The target is a putative Se/S carrier protein-like domain-containing protein.

Target sequence: MLLLTFNHSHDAMHAETVIDRHSIKGRLIPTPERISAQCGLTLKLPEADIETIQQLMQAESIQPSGYYGVDNSGTYTTLSES

Starting antibody Fv, numbered sequentially along each chain: VH: EVQLVESGGGLIQPGGSLRLSCAASGLTLSGYFISWVRQAPGKGLEWVSVIFNDGDIFYADSVKGRFTISRDNSKNTLYLQMNSLRAEDTAVYYCARYDEFDISWGQGTLVTVSS VL: DIQMTQSPSSLSASVGDRVTITCQASQDIKFKLNWYQQKPGKAPKLLIYDADTLATGVPSRFSGSGSGTDFTFTISSLQPEDIATYYCQQFRGFTWTFGQGTRLEIK

Predicted structure:
């Protein structure tokens, strides 16, 4: 599972629109406290490939604050940060 | 252990104003999406507004310009300021906290708008 | 705003029956739909999120399916404690509209 974090809801909603356009399953959630103490929004992508998502975000000029992996036990792994 | 308690409901005349409160315990409201949802007596659920954990706010068209959601983090309390009330605003008002996998609801507070 | 239309508005069924409720969105909402149960005098309870995923602690007799504009909620074998009103809610975009509800009663 891939998570994209955002500082603002408008950026997160733009990203959600892009992944929807490409038929990628994703949903907005509050950023998990384990990832960031700051209040932010996260796009949860249960079946997405990070390289594909990075290309889509770049093509739309969308800059997530971070990319995180989540395993089946709920462990978070930082994959990329802005 | 997580509790949301709505208060501030009552009887008000059309055109009047009322402020609802949603006090939280067992969680910090600013870390979650918090929504106001209303239910007219004998009717279905109607989404009213949401405040995202980054502070962004969205409203249903039926209440835009009349209702204002706000949050006081020092009191861990959400507010709904309701102005220019109409008879169709009569409802039980719930606050709901959205988590990744669950939704916590308060017990509701009744607002009656009647002459 | 996206309109959500539930069918039927009310329904009577016997214990053990398979119950099906549908929800139709006025535009494509992908899978961004939740199902709720509400008992009289109580706040709603989440049963299914993201169209087809059971919420924690929800019995396996409840299920959901669909995507796009057409969604189905099913109780595989109705139990007496399932008497309630059921709602769908969509989460695509800026507004989170509910269906009008389906009242379920036991014959």
């Amino acid at each position: 599972m891939l998570l994209l974090t955002f500082n603002h809801s408008h950026d997160a909603m733009h990203a959600e629109t892009v992944i929807d356009r490409h038929s990628i399953k994703g949903r907005l959630i509050p950023t998990p406290e384990r990832i960031s103490a700051q209040c932010g929004l996260t796009l949860k992508l249960p079946e997405a490939d990070i390289e594909t998502i990075q290309q889509l975000m770049q093509a739309e000029s969308i800059q997530p604050s971070g990319y995180y992996g989540v395993d089946n036990s709920g462990t978070y792994t930082t994959l990329s940060e802005s | 252990e997580v509790q949301l308690v709505e208060s501030g409901g009552g009887l008000i005349q059309p055109g009047g104003s009322l402020r609802l409160s949603c006090a939280a315990s067992g969680l910090t409201l600013s870390g979650y999406f918090i929504s106001w949802v209303r239910q007219a007596p004998g009717k279905g659920l109607e989404w009213v507004s949401v405040i995202f954990n980054d502070g962004d706010i969205f409203y249903a068209d039926s209440v835009k310009g009349r209702f204002t959601i706000s949050r006081d983090n020092s009191k861990n309390t959400l507010y709904l300021q309701m102005n220019s009330l109409r008879a169709e605003d009569t409802a039980v008002y719930y606050c709901a906290r959205y988590d990744e996998f669950d939704i916590s609801w308060g017990q509701g507070t009744l607002v009656t708008v009647s002459s | 705003d996206i309109q959500m239309t539930q069918s039927p508005s009310s329904l009577s069924a016997s214990v053990g029956d398979r119950v099906t409720i549908t929800c139709q969105a006025s535009q494509d909402i992908k899978f961004k739909l939740n199902w709720y149960q509400q008992k009289p005098g109580k706040a709603p309870k989440l049963l299914i999120y993201d169209a087809d995923t059971l919420a924690t602690g929800v019995p396996s007799r409840f299920s959901g399916s669909g995507s796009g504009t057409d969604f189905t909620f099913t109780i595989s074998s109705l139990q007496p404690e399932d008497i309630a009103t059921y709602y769908c809610q969509q989460f695509r975009g800026f507004t989170w509209t509910f269906g009008q509800g389906t009242r379920l009663e036991i014959k």

Every structure and binding effect described here is computed, not measured.

What does heavy-chain F33W, in CDR-H1, do to binding?

Prediction: The mutation is computed to be neutral, so the starting design remains the baseline. Both rings rest against target L28, I29, P30 and L41, suggesting that phenylalanine already covers this hydrophobic patch.

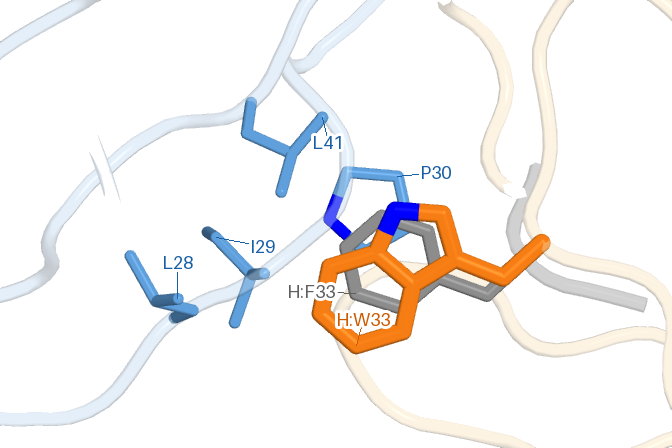
Heavy-chain F33W beside target L28, I29, P30 and L41, with the old side chain gray, the new one orange and target residues blue. Throughout, dashed lines are the polar contacts of just the one model drawn; the text counts only contacts that most of the models share.

How does heavy-chain Y32I/light-chain F91Y compare?

Prediction: The pair is computed to be unfavorable and is dropped. The original rings only graze target P30 and R27, respectively, and the variant cannot be placed reliably, leaving the loss unexplained.

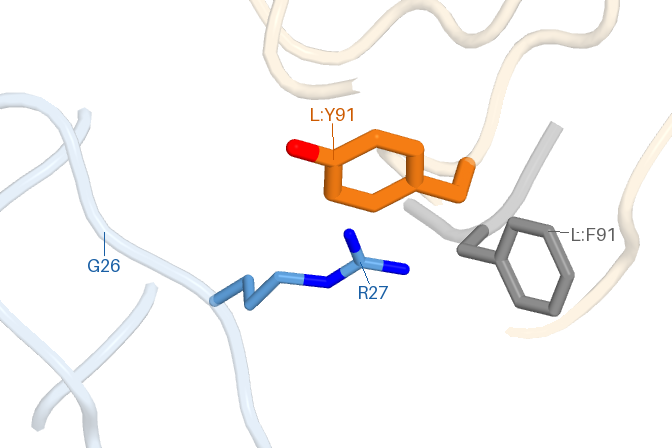
Light-chain F91Y near target G26 and R27.

What happens with heavy-chain F52W, in CDR-H2?

Prediction: This mutation is computed to be strongly favorable and becomes the baseline. Phenylalanine lies against target S9, M13 and L41; tryptophan keeps M13 and L41 but trades S9 for L28. The larger ring probably fills the hydrophobic surface better. Heavy-chain E100 also gains hydrogen bonds to target K44 and Y76.

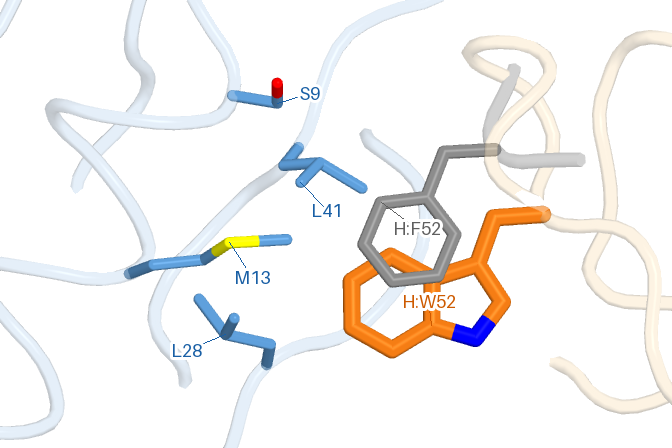
Heavy-chain F52W with target S9, M13, L28 and L41.

How does heavy-chain W52F/D54N fare?

Prediction: It is computed to be strongly unfavorable, and the baseline stands. The smaller ring loses target M13 and L28, while the asparagine lacks the aspartate's hydrogen bond to target S9. This fits a preference for tryptophan, though either mutation could contribute.

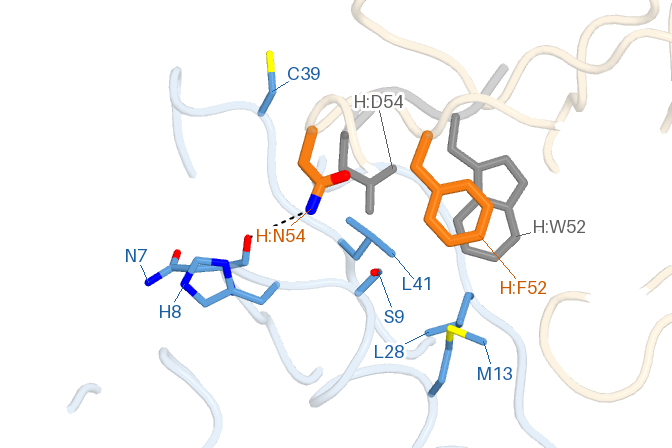
Heavy-chain W52F/D54N near target S9, M13, L28 and L41.

What follows from heavy-chain F101N, in CDR-H3?

Prediction: Computed binding is about the same, and the mutation is not kept. Packing against target M1 gives way to a hydrogen bond with target K44, which loses its salt bridge to light-chain D50. These exchanges may cancel.

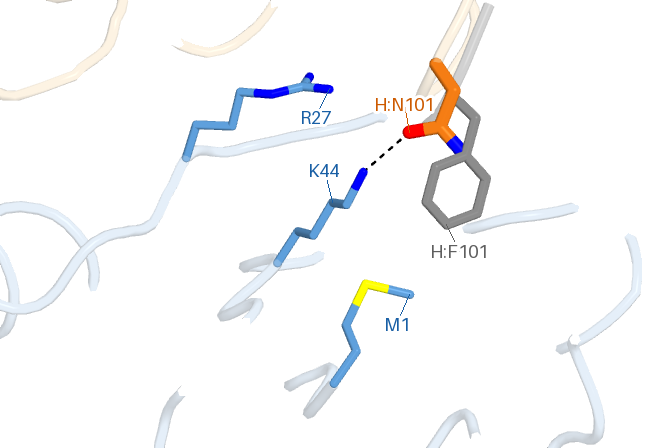
Heavy-chain F101N with target M1, R27 and K44.

What is the effect of light-chain F31M/N34D, in CDR-L1?

Prediction: The pair is computed to be neutral, leaving the baseline in place. Methionine, like phenylalanine, leans on target K25, and the aspartate forms a salt bridge with target R27. Losses elsewhere, including heavy-chain D54's hydrogen bond to target S9, may offset that gain.

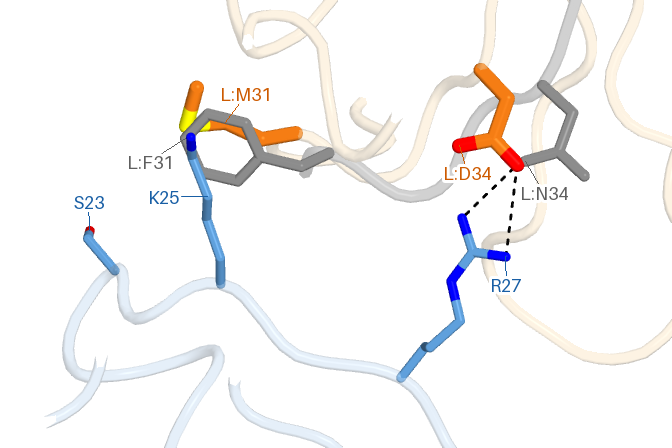
Light-chain F31M/N34D near target S23, K25 and R27.

How does heavy-chain N53D/Y98F perform?

Prediction: It is computed to be highly unfavorable and is discarded. In the baseline, heavy-chain N53 sits against target P30 and hydrogen-bonds to the G40 backbone, while heavy-chain Y98 only brushes P30. A charge may suit that spot poorly, but no dependable pose emerges to show it.

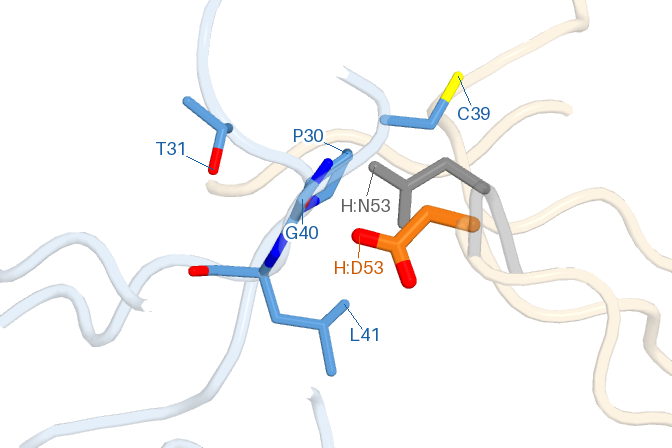
Heavy-chain N53D, overlaid on the baseline pose, near target P30, G40 and L41.

What about heavy-chain F101Y/light-chain F94M?

Prediction: This combination is computed to be strongly unfavorable and is not adopted. The ring shifts from target M1 to R27 and K44, and the methionine adds contact with target M13. Heavy-chain E100 swaps its hydrogen bonds to target K44 and Y76 for a K44 salt bridge, possibly a poor exchange.

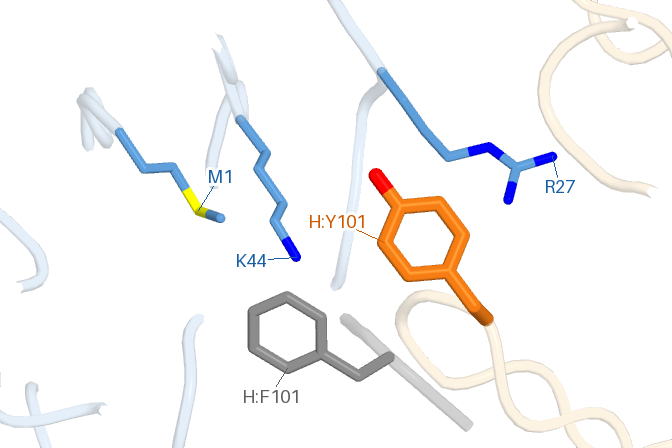
Heavy-chain F101Y with target M1, R27 and K44.

Where does heavy-chain F33H/W52S leave binding?

Prediction: The change is computed to be very unfavorable, so the baseline holds. The original rings together cover target M13, L28, I29, P30 and L41. Smaller, polar replacements probably cannot bury this surface, though the variant's placement is uncertain.

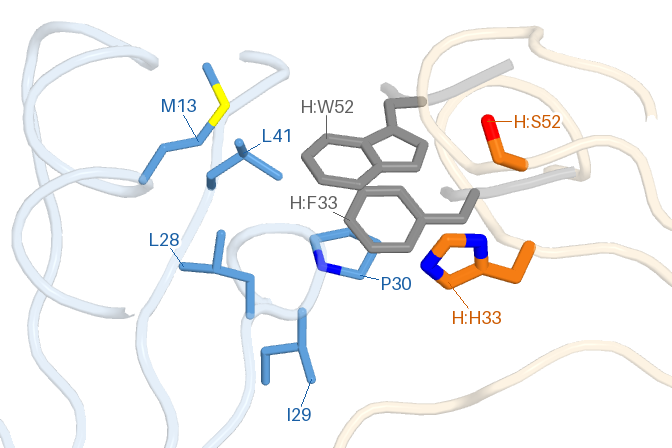
Heavy-chain F33H/W52S near target M13, L28, I29, P30 and L41.

What does light-chain R92H, in CDR-L3, change?

Prediction: It is computed to be unfavorable, and arginine stays. Arginine forms a salt bridge with target D20, which the shorter, mostly uncharged histidine hardly reaches. Losing that charge pair is the likely cost.

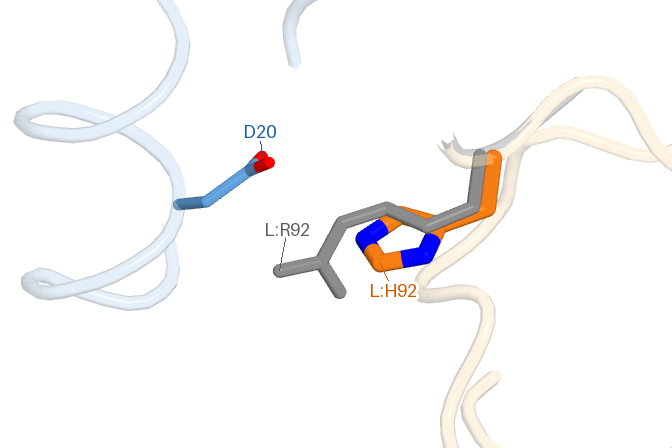
Light-chain R92H beside target D20.

How does heavy-chain Y98R/F101L compare?

Prediction: The pair is computed to be strongly unfavorable and is set aside. It removes rings that skim target P30 and rest on target M1, respectively. With no reliable pose, the cause is unclear.

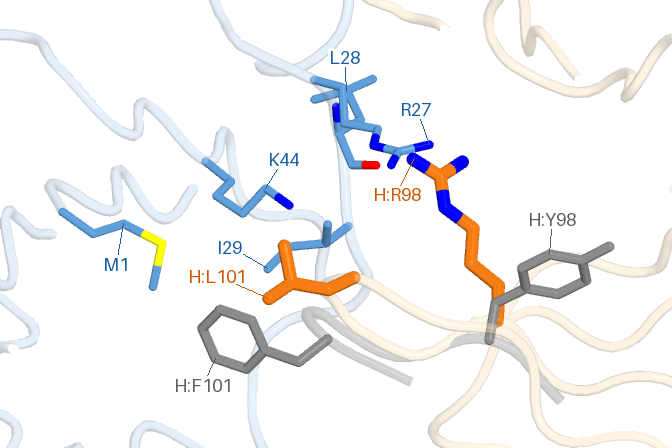
Heavy-chain Y98R/F101L, overlaid on the baseline pose, near target M1, R27, I29 and K44.

What results from light-chain F31L/N34F?

Prediction: These mutations are computed to be very unfavorable, and neither is kept. Leucine preserves the contact with target K25, and the new phenylalanine presses against target R27, which asparagine scarcely meets. The contacts do not explain so large a loss.

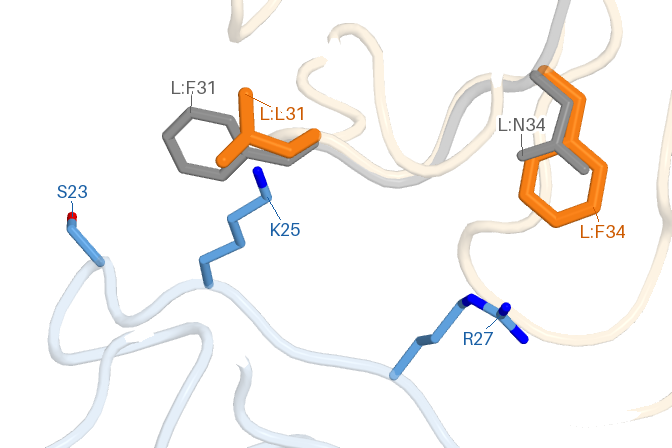
Light-chain F31L/N34F near target S23, K25 and R27.

How does heavy-chain Y98H/light-chain K30R fare?

Prediction: It is computed to be highly unfavorable, leaving the baseline unchanged. The lysine lies against target D20 and hydrogen-bonds to its backbone; the tyrosine has little target contact. Arginine keeps the charge, yet no credible pose results. Heavy-chain Y98 may support its loop, though it is never mutated alone.

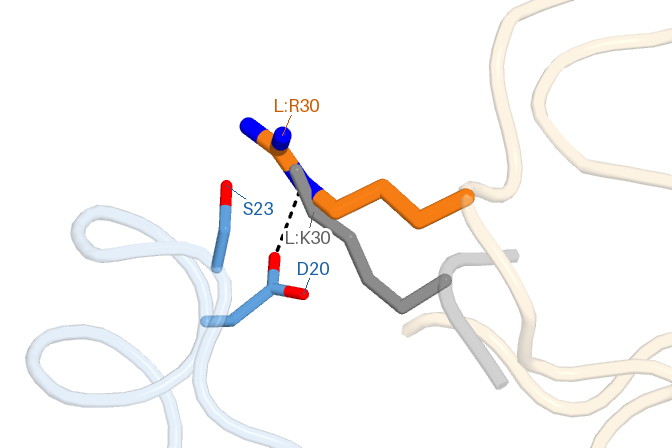
Light-chain K30R near target D20 and S23.

What happens with light-chain D50G/D52M, in CDR-L2?

Prediction: The pair is computed to be strongly unfavorable and is dropped. In the baseline, light-chain D50 forms salt bridges with target R27 and K44, and light-chain D52 with target K25. Removing these acids probably leaves the basic patch unmatched; the variant has no settled pose.

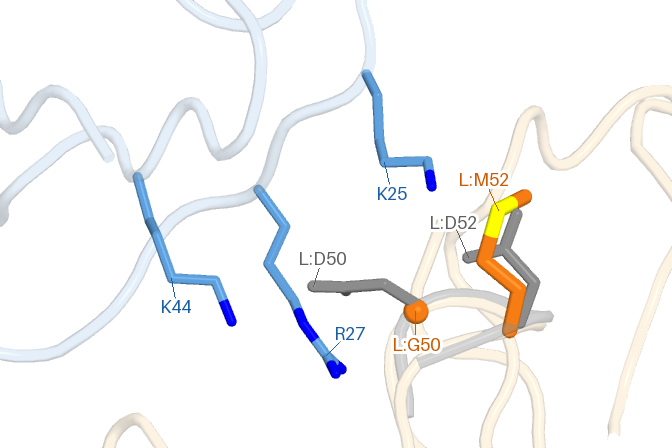
Light-chain D50G/D52M, overlaid on the baseline pose, near target K25, R27 and K44.

What does heavy-chain N53W/light-chain D50T do?

Prediction: This is computed to be very unfavorable and is not carried forward. It replaces the asparagine bonded to the target G40 backbone and the acid paired with target R27 and K44. Either could matter, and the structure is too uncertain to tell.

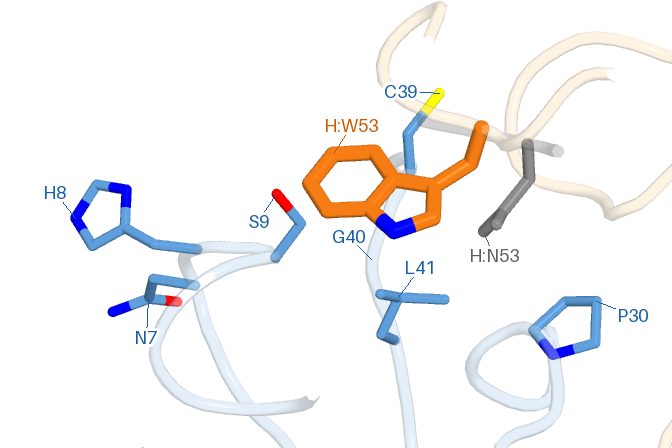
Heavy-chain N53W near target S9, P30, G40 and L41.

How does heavy-chain D56Q/light-chain T53D perform?

Prediction: The pair is computed to be favorable and becomes the baseline. The glutamine, like the aspartate it replaces, has little target contact. Light-chain position 53 goes from grazing target K25 to forming a salt bridge with it, despite the nearby like charge of target E47. That bridge may explain the gain, but neither mutation is tested alone.

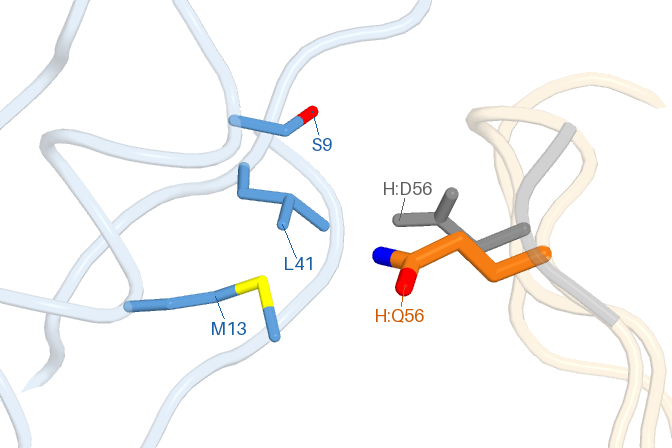
Heavy-chain D56Q near target S9, M13 and L41.

The best design carries heavy-chain F52W/D56Q and light-chain T53D. Its predicted binding is far better than the start's, with moderate confidence in the modelled interface.

Final sequence: VH: EVQLVESGGGLIQPGGSLRLSCAASGLTLSGYFISWVRQAPGKGLEWVSVIWNDGQIFYADSVKGRFTISRDNSKNTLYLQMNSLRAEDTAVYYCARYDEFDISWGQGTLVTVSS VL: DIQMTQSPSSLSASVGDRVTITCQASQDIKFKLNWYQQKPGKAPKLLIYDADDLATGVPSRFSGSGSGTDFTFTISSLQPEDIATYYCQQFRGFTWTFGQGTRLEIK

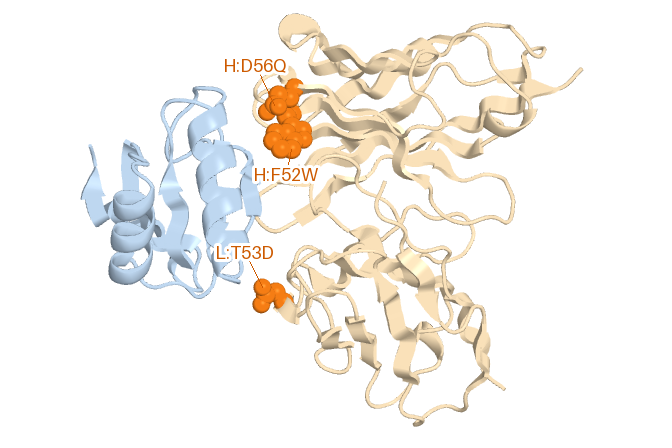
The final complex, with the target pale blue, the binder pale orange and side chains that differ from the start as orange spheres.

The predictions favor large aromatics over target L28, I29, P30 and L41: phenylalanine or tryptophan at heavy-chain 33 and, most clearly, tryptophan at heavy-chain 52. Around them, the best design keeps polar heavy-chain side chains, with N53 hydrogen-bonding to the target G40 backbone, D54 to target S9 and E100 to target Y76.

On the light chain, the predictions favor complementary charge: aspartates at 50, 52 and 53 facing target K25, R27 and K44, and basic K30, K32 and R92 around target E16 and D20. They argue against histidine at light-chain 92 and, on the weaker evidence of paired mutations, against shrinking the central aromatics, removing the CDR-L2 acids, or replacing heavy-chain N53 or Y98.